# Tuning an antibody against an HxlR-type helix-turn-helix protein

The surface this antibody covers on its target, an HTH hxlR-type domain-containing protein, has three parts. Helices present positively charged lysine and arginine side chains, neighboring strands mix valines with polar groups, and a loop exposes a run of hydrophobic residues. What follows is a ranked series of variants of the antibody's Fv. All structures and binding outcomes here are computed, not measured.

Target sequence: MEECDIQTKQYNVPVEATLEVIGGKWKVVILCLLKEGTKRFGELHRYMPSASKKMLTQQLRELEEDGLVNRSVYHQVPLKVEYSLTEQGESLRTILNLMCEWGEARIHK

Starting Fv: VH: EVQLVESGGGLVQPGGSLRLSCAASGFTFSKYIMNWVRQAPGKGLEWVSWIFPDSPDAYYADSVKGRFTISRDNAKNSLSLQMNSLRDEDTAVYYCARLIVDGPGYYMDVWGQGTTVTVSS VL: DIQMTQSPSSVSASVGDRVTITCRASQGIDDNVAWYQQKPGKAPKFLIYAASILASGVPSRFSGSGSGTDFTLTISSLQPEDFATYYCLQAYGAPATFGGGTKVEIK

Co-folded model of the target and the binder:
Amino acid sequence: MEECDIQTKQYNVPVEATLEVIGGKWKVVILCLLKEGTKRFGELHRYMPSASKKMLTQQLRELEEDGLVNRSVYHQVPLKVEYSLTEQGESLRTILNLMCEWGEARIHK
Amino acid sequence: EVQLVESGGGLVQPGGSLRLSCAASGFTFSKYIMNWVRQAPGKGLEWVSWIFPDSPDAYYADSVKGRFTISRDNAKNSLSLQMNSLRDEDTAVYYCARLIVDGPGYYMDVWGQGTTVTVSS
Amino acid sequence: DIQMTQSPSSVSASVGDRVTITCRASQGIDDNVAWYQQKPGKAPKFLIYAASILASGVPSRFSGSGSGTDFTLTISSLQPEDFATYYCLQAYGAPATFGGGTKVEIK
Repeated sequence: MEECDIQTKQYNVPVEATLEVIGGKWKVVILCLLKEGTKRFGELHRYMPSASKKMLTQQLRELEEDGLVNRSVYHQVPLKVEYSLTEQGESLRTILNLMCEWGEARIHK
Repeated sequence: EVQLVESGGGLVQPGGSLRLSCAASGFTFSKYIMNWVRQAPGKGLEWVSWIFPDSPDAYYADSVKGRFTISRDNAKNSLSLQMNSLRDEDTAVYYCARLIVDGPGYYMDVWGQGTTVTVSS
Repeated sequence: DIQMTQSPSSVSASVGDRVTITCRASQGIDDNVAWYQQKPGKAPKFLIYAASILASGVPSRFSGSGSGTDFTLTISSLQPEDFATYYCLQAYGAPATFGGGTKVEIK
């Protein structure tokens, strides 16, 4: 794998660039939930009850900032907010599926 | 740094018109609902209007509906309020505010310094 | 429309006092309340969202609570810089509405 020089950064391996956008405890979990369909904040939080509302909010903001998640605000009253994968977020689907398969195998051992 | 700067306030006679502007910087303006909020001398805060990010869709307080028009120019990072048929009770400091609509809450996190509108004979 | 009824309208207090301000919504809004501090001649300063989550840089002596229709802002130990007017806001529905304000004054 060739090194990627983004913003004068130097990587040892390309997966480091991946971890910059999906690394940490919660981002992969959120992406796995959203690959199954558009969700509201409350729906995401119910799947992730050990994450505080503040933490989930920050993670979603970072994913939006990195171009992986859309936040859609519908023109209605009361306001409706939904989260979904962007096209770039959808491009991670195969990776996320393989991570889930590996995890399932580990859980059922 | 996120900033909002209002302008266009002044003295106007009842029945007159005035156009307020708000210049935004430091954030992706086109992604946010933008608001006008006013405060009459010695009074509390009163929401006036909001406008959605990528649409002319807007909502207004009953006190200004039919007289005020909110608009935005996302290419110029600019919010506007066209005020027609002005009344004495429209005298206030007018604030521009960014509305955050997160899953957990709806709140105005960034405000401008305000511009003063005085409606009097 | 959702009305926000804020009380008291004013509070006289001393430095170090605990101050509690309440806001009641005319219908259920879950935890969709924000709180603001305003000093004379200044724009409102954002303090709390989602009833209880402190905005960045807000001192821990500020706290919020409530759900449904009844909400409180508490200043656990009043400081000289906390003398100001406080407002609650709901922007869950349109029109967005503020409470009438609570002026916290030096005793």

Antibody residues carry the prefix H: for the heavy chain or L: for the light chain, and target residues have none. Numbering is sequential along each chain.

In the starting model, H:Ile33, H:Trp50, H:Phe52 and H:Val101 gather around Leu79 in the target's loop. CDR-H3 reaches across the strands to the helices, where H:Asp102 pairs with Arg61 and the light chain meets Lys53 and Lys54. Each round applies script-chosen substitutions to the parent sequence, meaning the best design so far, and is judged against it.

## Round 1: H:D102P and L:D31Q

Together, H:D102P in CDR-H3 and L:D31Q in CDR-L1 are predicted to diminish binding. In the parent sequence, H:Asp102 forms a salt bridge with Arg61, and L:Asp31 forms one with Lys53. Both replacements are neutral, and proline also restricts the backbone. The variant cannot be placed reliably on the target, so its contacts are unknown and neither substitution can be singled out.

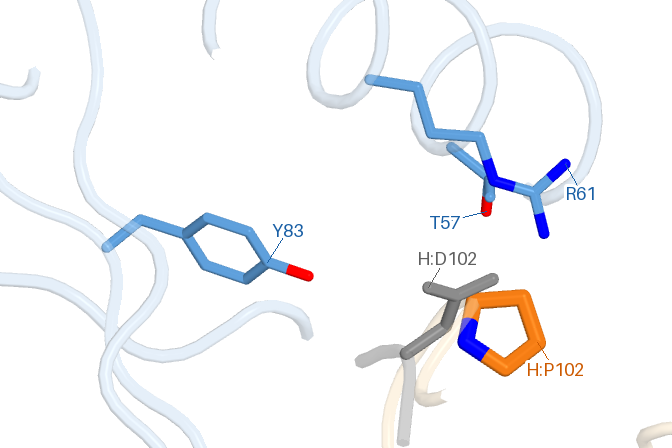
H:D102P, laid onto the earlier design's pose near Thr57, Arg61 and Tyr83, with the old side chain gray, the new one orange and target residues blue. Each close-up shows one of several predicted models, with close polar atoms joined by dashes; some don't hold up in repeat predictions, and the text doesn't count them.

## Round 2: H:Y106N

With H:Y106N in CDR-H3, predicted binding is improved. The tyrosine hydrogen-bonds to the backbone of Leu79, whereas the smaller asparagine only grazes that residue. Elsewhere, L:Tyr49 gains a hydrogen bond to Arg61 and H:Pro104 leaves Thr57. The local contacts do not explain the gain, though removing a bulky ring may let the interface settle differently. H:Y106N joins the parent sequence.

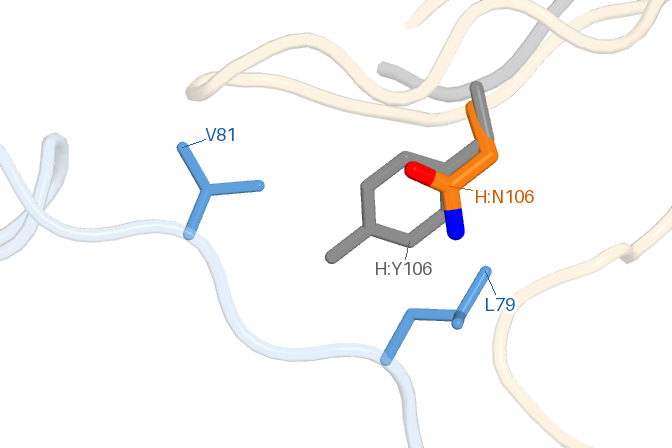
H:Y106N beside Leu79 and Val81.

## Round 3: H:W50Y and L:I53D

The combination of H:W50Y in CDR-H2 and L:I53D in CDR-L2 ranks lower. Tyrosine keeps the tryptophan's contact with Leu79, but aspartate hardly reaches Lys53, where isoleucine rests against both Lys53 and Lys54. Lysine has a long hydrocarbon stem, which may favor a nonpolar neighbor here. Other contacts shift too, including H:Ile33 leaving Leu79, so the cause is uncertain.

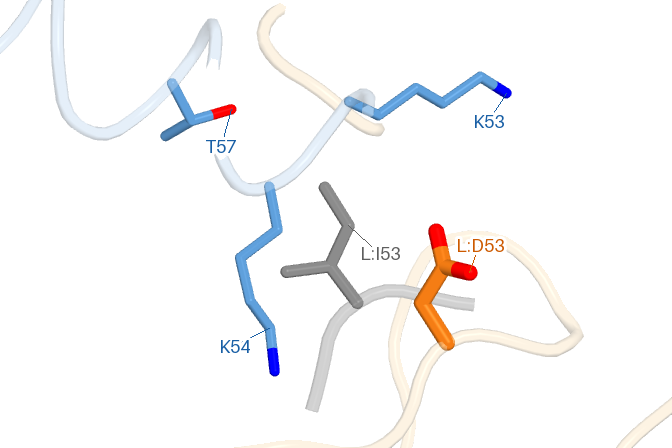
L:I53D with Lys53, Lys54 and Thr57.

## Round 4: H:G103I

H:G103I in CDR-H3 scores far below the parent sequence. The glycine's backbone hydrogen-bonds to Tyr83 on a target strand, while the isoleucine variant has no dependable binding geometry. A branched side chain may crowd this close approach or prevent a bend that glycine allows.

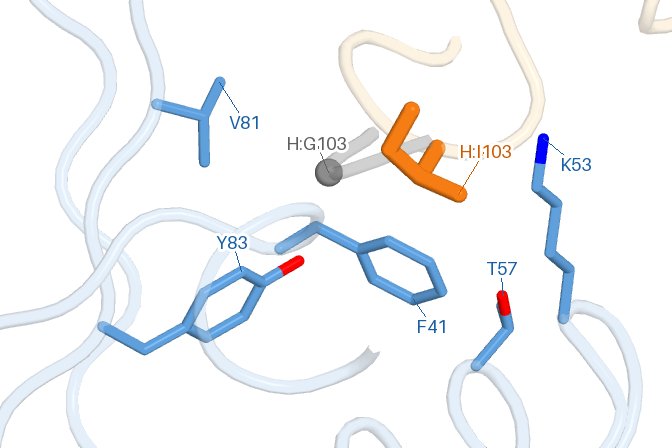
H:G103I among Phe41, Lys53, Thr57, Val81 and Tyr83.

## Round 5: H:V101Y and L:G93K

Predicted affinity is lower with H:V101Y in CDR-H3 and L:G93K in CDR-L3. Tyrosine retains valine's packing against Val73, Leu79 and Val81 but loses its backbone hydrogen bond to Arg71. The Tyr83 bond also moves from H:Gly103 to H:Asp102, suggesting a displaced loop. The new lysine lies against Pro78, where glycine only brushes Val77, but the two effects cannot be separated.

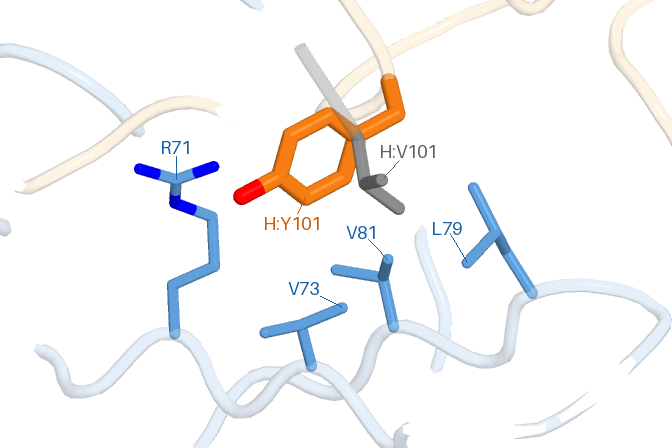
H:V101Y with Arg71, Val73, Leu79 and Val81.

## Round 6: H:F52T and H:V101S

Pairing H:F52T in CDR-H2 with H:V101S reduces predicted binding. Threonine still touches His75 but lacks the phenylalanine's reach to Leu79. Serine keeps the Arg71 backbone bond and the Val73 contact while giving up Leu79 and Val81. Although H:Asn106 now leans on Leu79, the small polar replacements probably cover this hydrophobic patch less well.

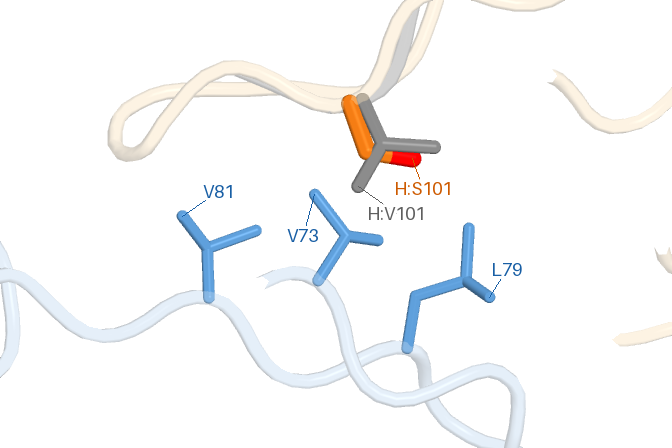
H:V101S next to Val73, Leu79 and Val81.

## Round 7: H:G103N

H:G103N ranks far lower. Glycine's backbone bond to Tyr83 gives way to a complex too uncertain to interpret. Asparagine is polar and can adopt some glycine-like backbone angles, so the difficulty may lie in having a side chain here at all.

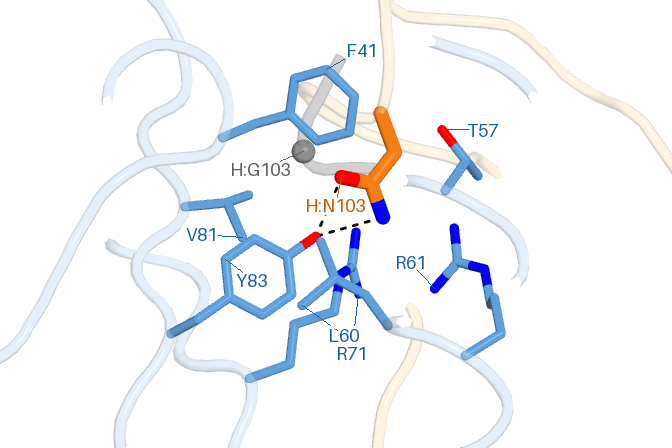
H:G103N amid residues including Phe41, Thr57, Arg61 and Tyr83.

## Round 8: H:V101I

H:V101I is predicted to diminish binding. Isoleucine preserves the Arg71 backbone bond and the contacts with Leu79 and Val81, while Val73 passes to H:Ile33. Nearby, H:Asp102 and L:Tyr49 lose their links to Arg61, and H:Gly103 bonds to Thr57 instead of Tyr83. One extra methylene group appears sufficient to shift CDR-H3.

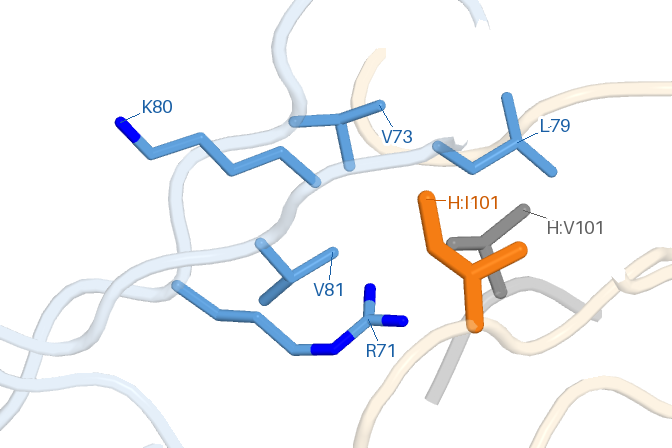
H:V101I with Arg71, Val73, Leu79, Lys80 and Val81.

## Round 9: H:Y59L and L:I53E

The variant carrying H:Y59L in CDR-H2 and L:I53E scores below the parent sequence. Leucine scarcely reaches Val77, which the tyrosine lies against, and glutamate touches Lys53 without forming a salt bridge or keeping isoleucine's contact with Lys54. H:Trp50 also loses Leu79, and L:Tyr49 its bond to Arg61. Poorer packing at either site could be responsible.

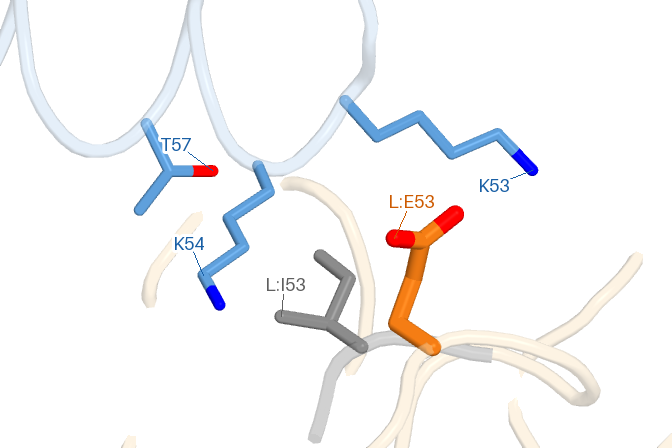
L:I53E near Lys53, Lys54 and Thr57.

## Round 10: H:D102I

After H:D102I, predicted affinity is much lower. Isoleucine cannot reproduce aspartate's salt bridge with Arg61 and may offer nothing in exchange, or its branching may strain the loop. No trustworthy model of the complex is available to distinguish these ideas.

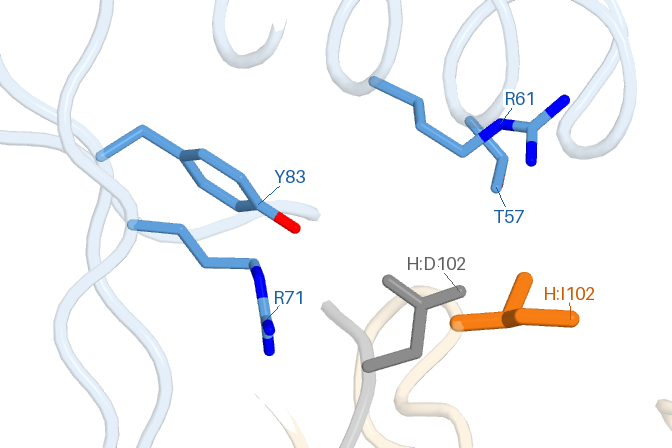
H:D102I with Thr57, Arg61, Arg71 and Tyr83.

## Round 11: H:F52H and H:G103Y

With H:F52H and H:G103Y, predicted binding is greatly reduced. A more polar ring replaces the phenylalanine that covers His75 and Leu79, and a large one replaces the glycine bonded to Tyr83. The new contacts cannot be assigned with confidence. The drop resembles those of the earlier glycine substitutions, although histidine may contribute.

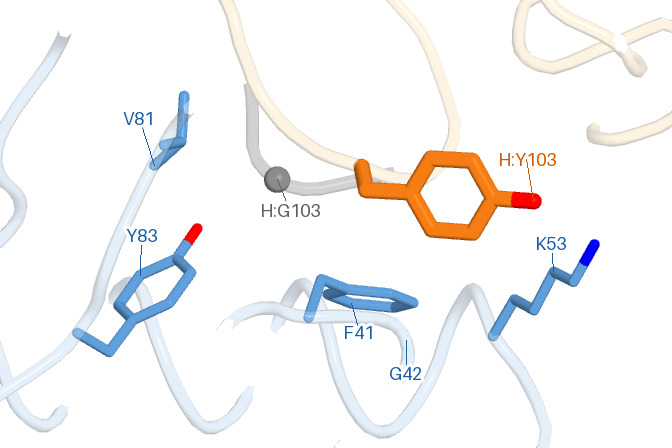
H:G103Y among Phe41, Gly42, Lys53, Val81 and Tyr83.

## Round 12: H:V101W and H:G103V

H:V101W plus H:G103V ranks far lower. Both original residues sit close enough to the target's strands to make backbone hydrogen bonds, to Arg71 and Tyr83 respectively. Enlarging both plausibly overcrowds CDR-H3, but the variant's placement is too doubtful to confirm this.

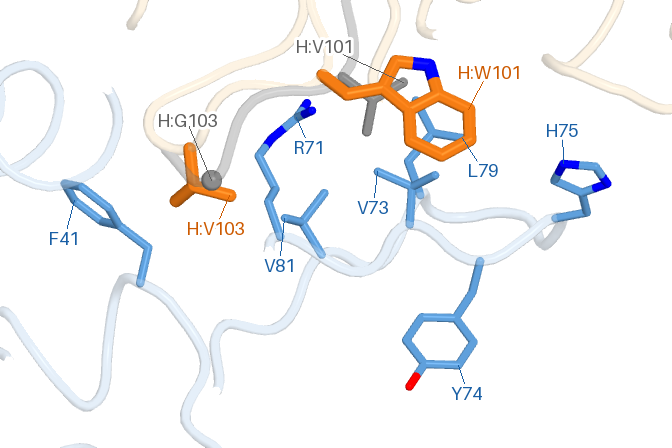
H:V101W and H:G103V near residues including Phe41, Arg71, Val73, Leu79 and Val81.

## Round 13: H:G103R

H:G103R is predicted to diminish binding sharply. Again no reliable complex emerges, leaving the fate of the Tyr83 bond unknown. Arginine brings positive charge toward a basic surface, but neutral replacements also fare badly, so space or backbone freedom is the likelier constraint.

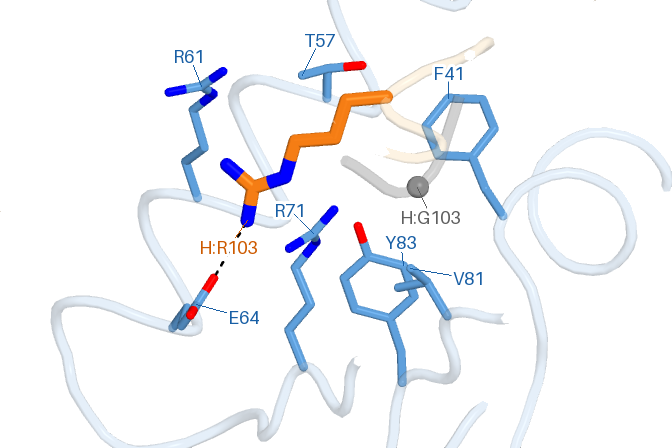
H:G103R amid residues including Phe41, Arg61, Glu64, Arg71 and Tyr83.

## Round 14: H:D102W

H:D102W leaves predicted binding about unchanged. The Arg61 salt bridge disappears, but tryptophan spreads across Thr57, Arg61 and Arg71, and its backbone takes over the Tyr83 bond from H:Gly103. The Arg71 backbone bond moves from H:Val101 to H:Lys31. Aromatic rings sit well against arginines, so packing may compensate for the lost charge. The parent sequence keeps aspartate.

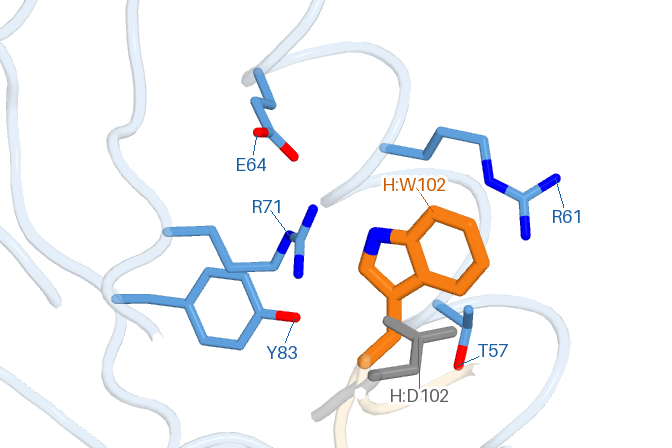
H:D102W with Thr57, Arg61, Glu64, Arg71 and Tyr83.

## Round 15: L:Y92L

L:Y92L in CDR-L3 scores above the parent sequence. Like tyrosine, leucine rests on Pro78 and makes a backbone-to-backbone hydrogen bond with Leu79. The differences lie elsewhere: H:Phe52 gains Gln76, L:Ser52 hydrogen-bonds to Lys53, and L:Ile53 loses Lys54. The smaller side chain may allow a better overall fit, and it is carried forward.

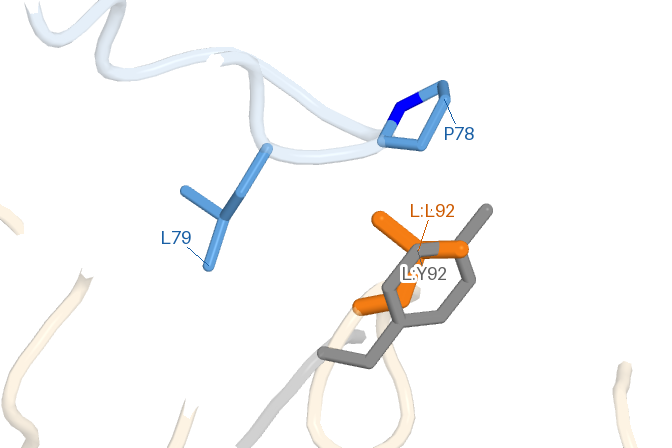
L:Y92L beside Pro78 and Leu79.

## Round 16: L:S52D and L:G93T

L:S52D in CDR-L2 and L:G93T in CDR-L3 are together predicted to boost binding. Aspartate turns serine's hydrogen bond with Lys53 into a salt bridge, while threonine settles against Pro78 in place of glycine's glancing contact with Val77. L:Ile53 also regains Lys54. Either substitution could account for the gain, and both enter the parent sequence.

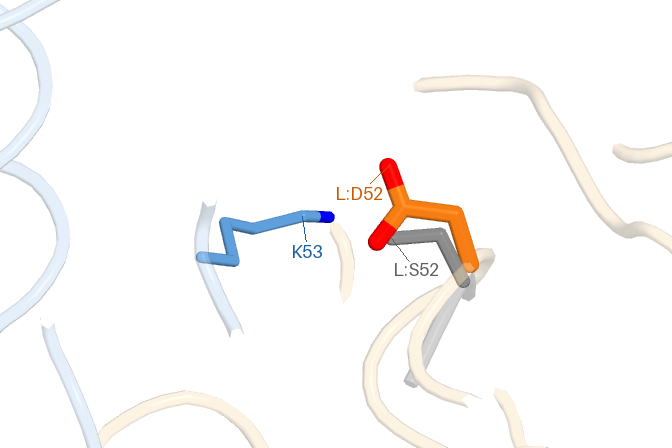
L:S52D next to Lys53.

## Round 17: H:I33E and H:P104D

With H:I33E in CDR-H1 and H:P104D in CDR-H3, predicted affinity is far lower. Glutamate keeps isoleucine's contact with Leu79 but not His75. Aspartate trades proline's packing against Phe41 for a salt bridge with Arg40 and hydrogen bonds to the backbone of Phe41 and Gly42. Meanwhile, H:Trp50 loses Leu79, H:Val101 loses Val73 and L:Ile53 loses Lys53. Placing charge against a leucine, or giving up proline's rigidity, may cost more than the new polar contacts return.

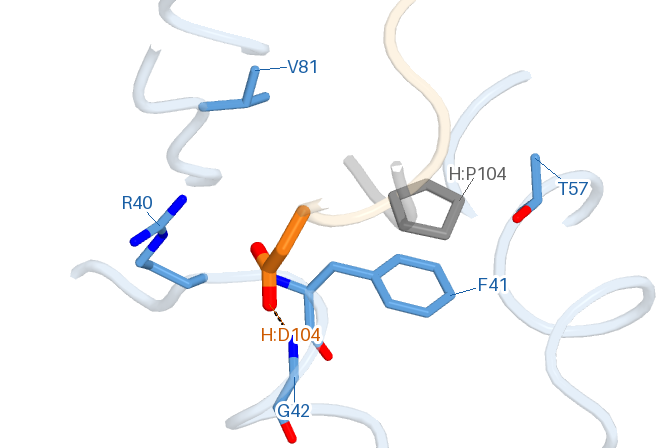
H:P104D with Arg40, Phe41, Gly42, Thr57 and Val81.

## Round 18: L:D31T

L:D31T ranks about level with the parent sequence. Threonine touches Lys53 without aspartate's salt bridge, and L:Ala50 loses its backbone bond to that lysine. A new salt bridge between H:Asp102 and Arg71 may offset this, as may the presence of L:Asp52 beside Lys53. The substitution is not kept.

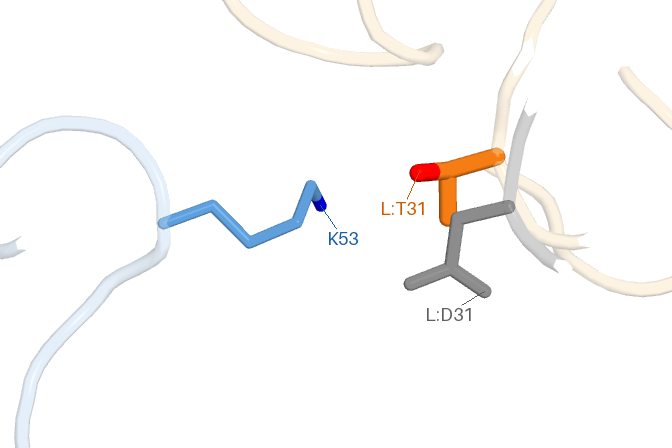
L:D31T beside Lys53.

## What this target wants from a binder

The best design carries H:Y106N, L:S52D, L:Y92L and L:G93T. It ranks far higher than the start, and its interface is modelled with confidence.

Final Fv: VH: EVQLVESGGGLVQPGGSLRLSCAASGFTFSKYIMNWVRQAPGKGLEWVSWIFPDSPDAYYADSVKGRFTISRDNAKNSLSLQMNSLRDEDTAVYYCARLIVDGPGNYMDVWGQGTTVTVSS VL: DIQMTQSPSSVSASVGDRVTITCRASQGIDDNVAWYQQKPGKAPKFLIYAADILASGVPSRFSGSGSGTDFTLTISSLQPEDFATYYCLQALTAPATFGGGTKVEIK

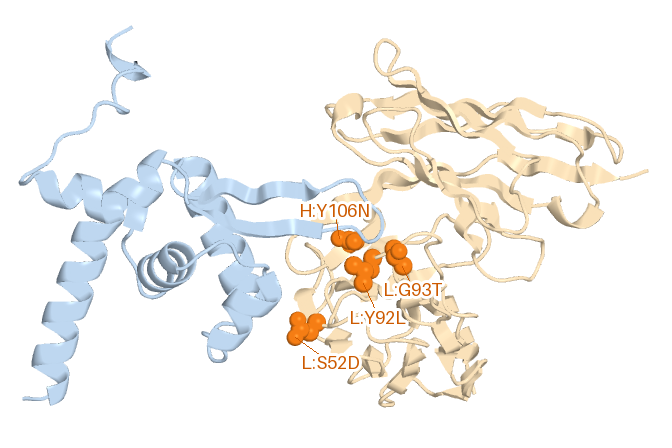
The whole final complex, with the target pale blue, the antibody pale orange and the side chains that differ from the start as orange spheres.

The predictions favor hydrophobic cover for the loop from His75 to Leu79. H:Ile33, H:Trp50, H:Phe52 and H:Val101 surround Leu79, while H:Tyr59 and L:Ala94 meet Val77. L:Leu92 and L:Thr93 cover Pro78, with the leucine also bonding to the Leu79 backbone. Bulk alone is not rewarded, since H:Asn106 and L:Leu92 each outrank tyrosine.

On the helices, the models favor acidic groups placed where they can form salt bridges: L:Asp31 and L:Asp52 with Lys53, and H:Asp102 with Arg61. There is some latitude, as L:Thr31 and H:Trp102 each score about as well as aspartate, whereas H:Ile102 scores far below it. Acids in place of L:Ile53, H:Ile33 or H:Pro104 appear only in lower-ranked pairs, which argues for keeping those positions nonpolar without isolating any one effect.

The clearest predicted preference concerns the shape of CDR-H3. H:Val101 outranks even isoleucine against the strands, and every variant that replaces H:Gly103 ranks far lower. That glycine's bond to Tyr83 is absent from the final interface, suggesting that its size or flexibility is what matters. Above all, the predictions favor keeping this position free of a side chain.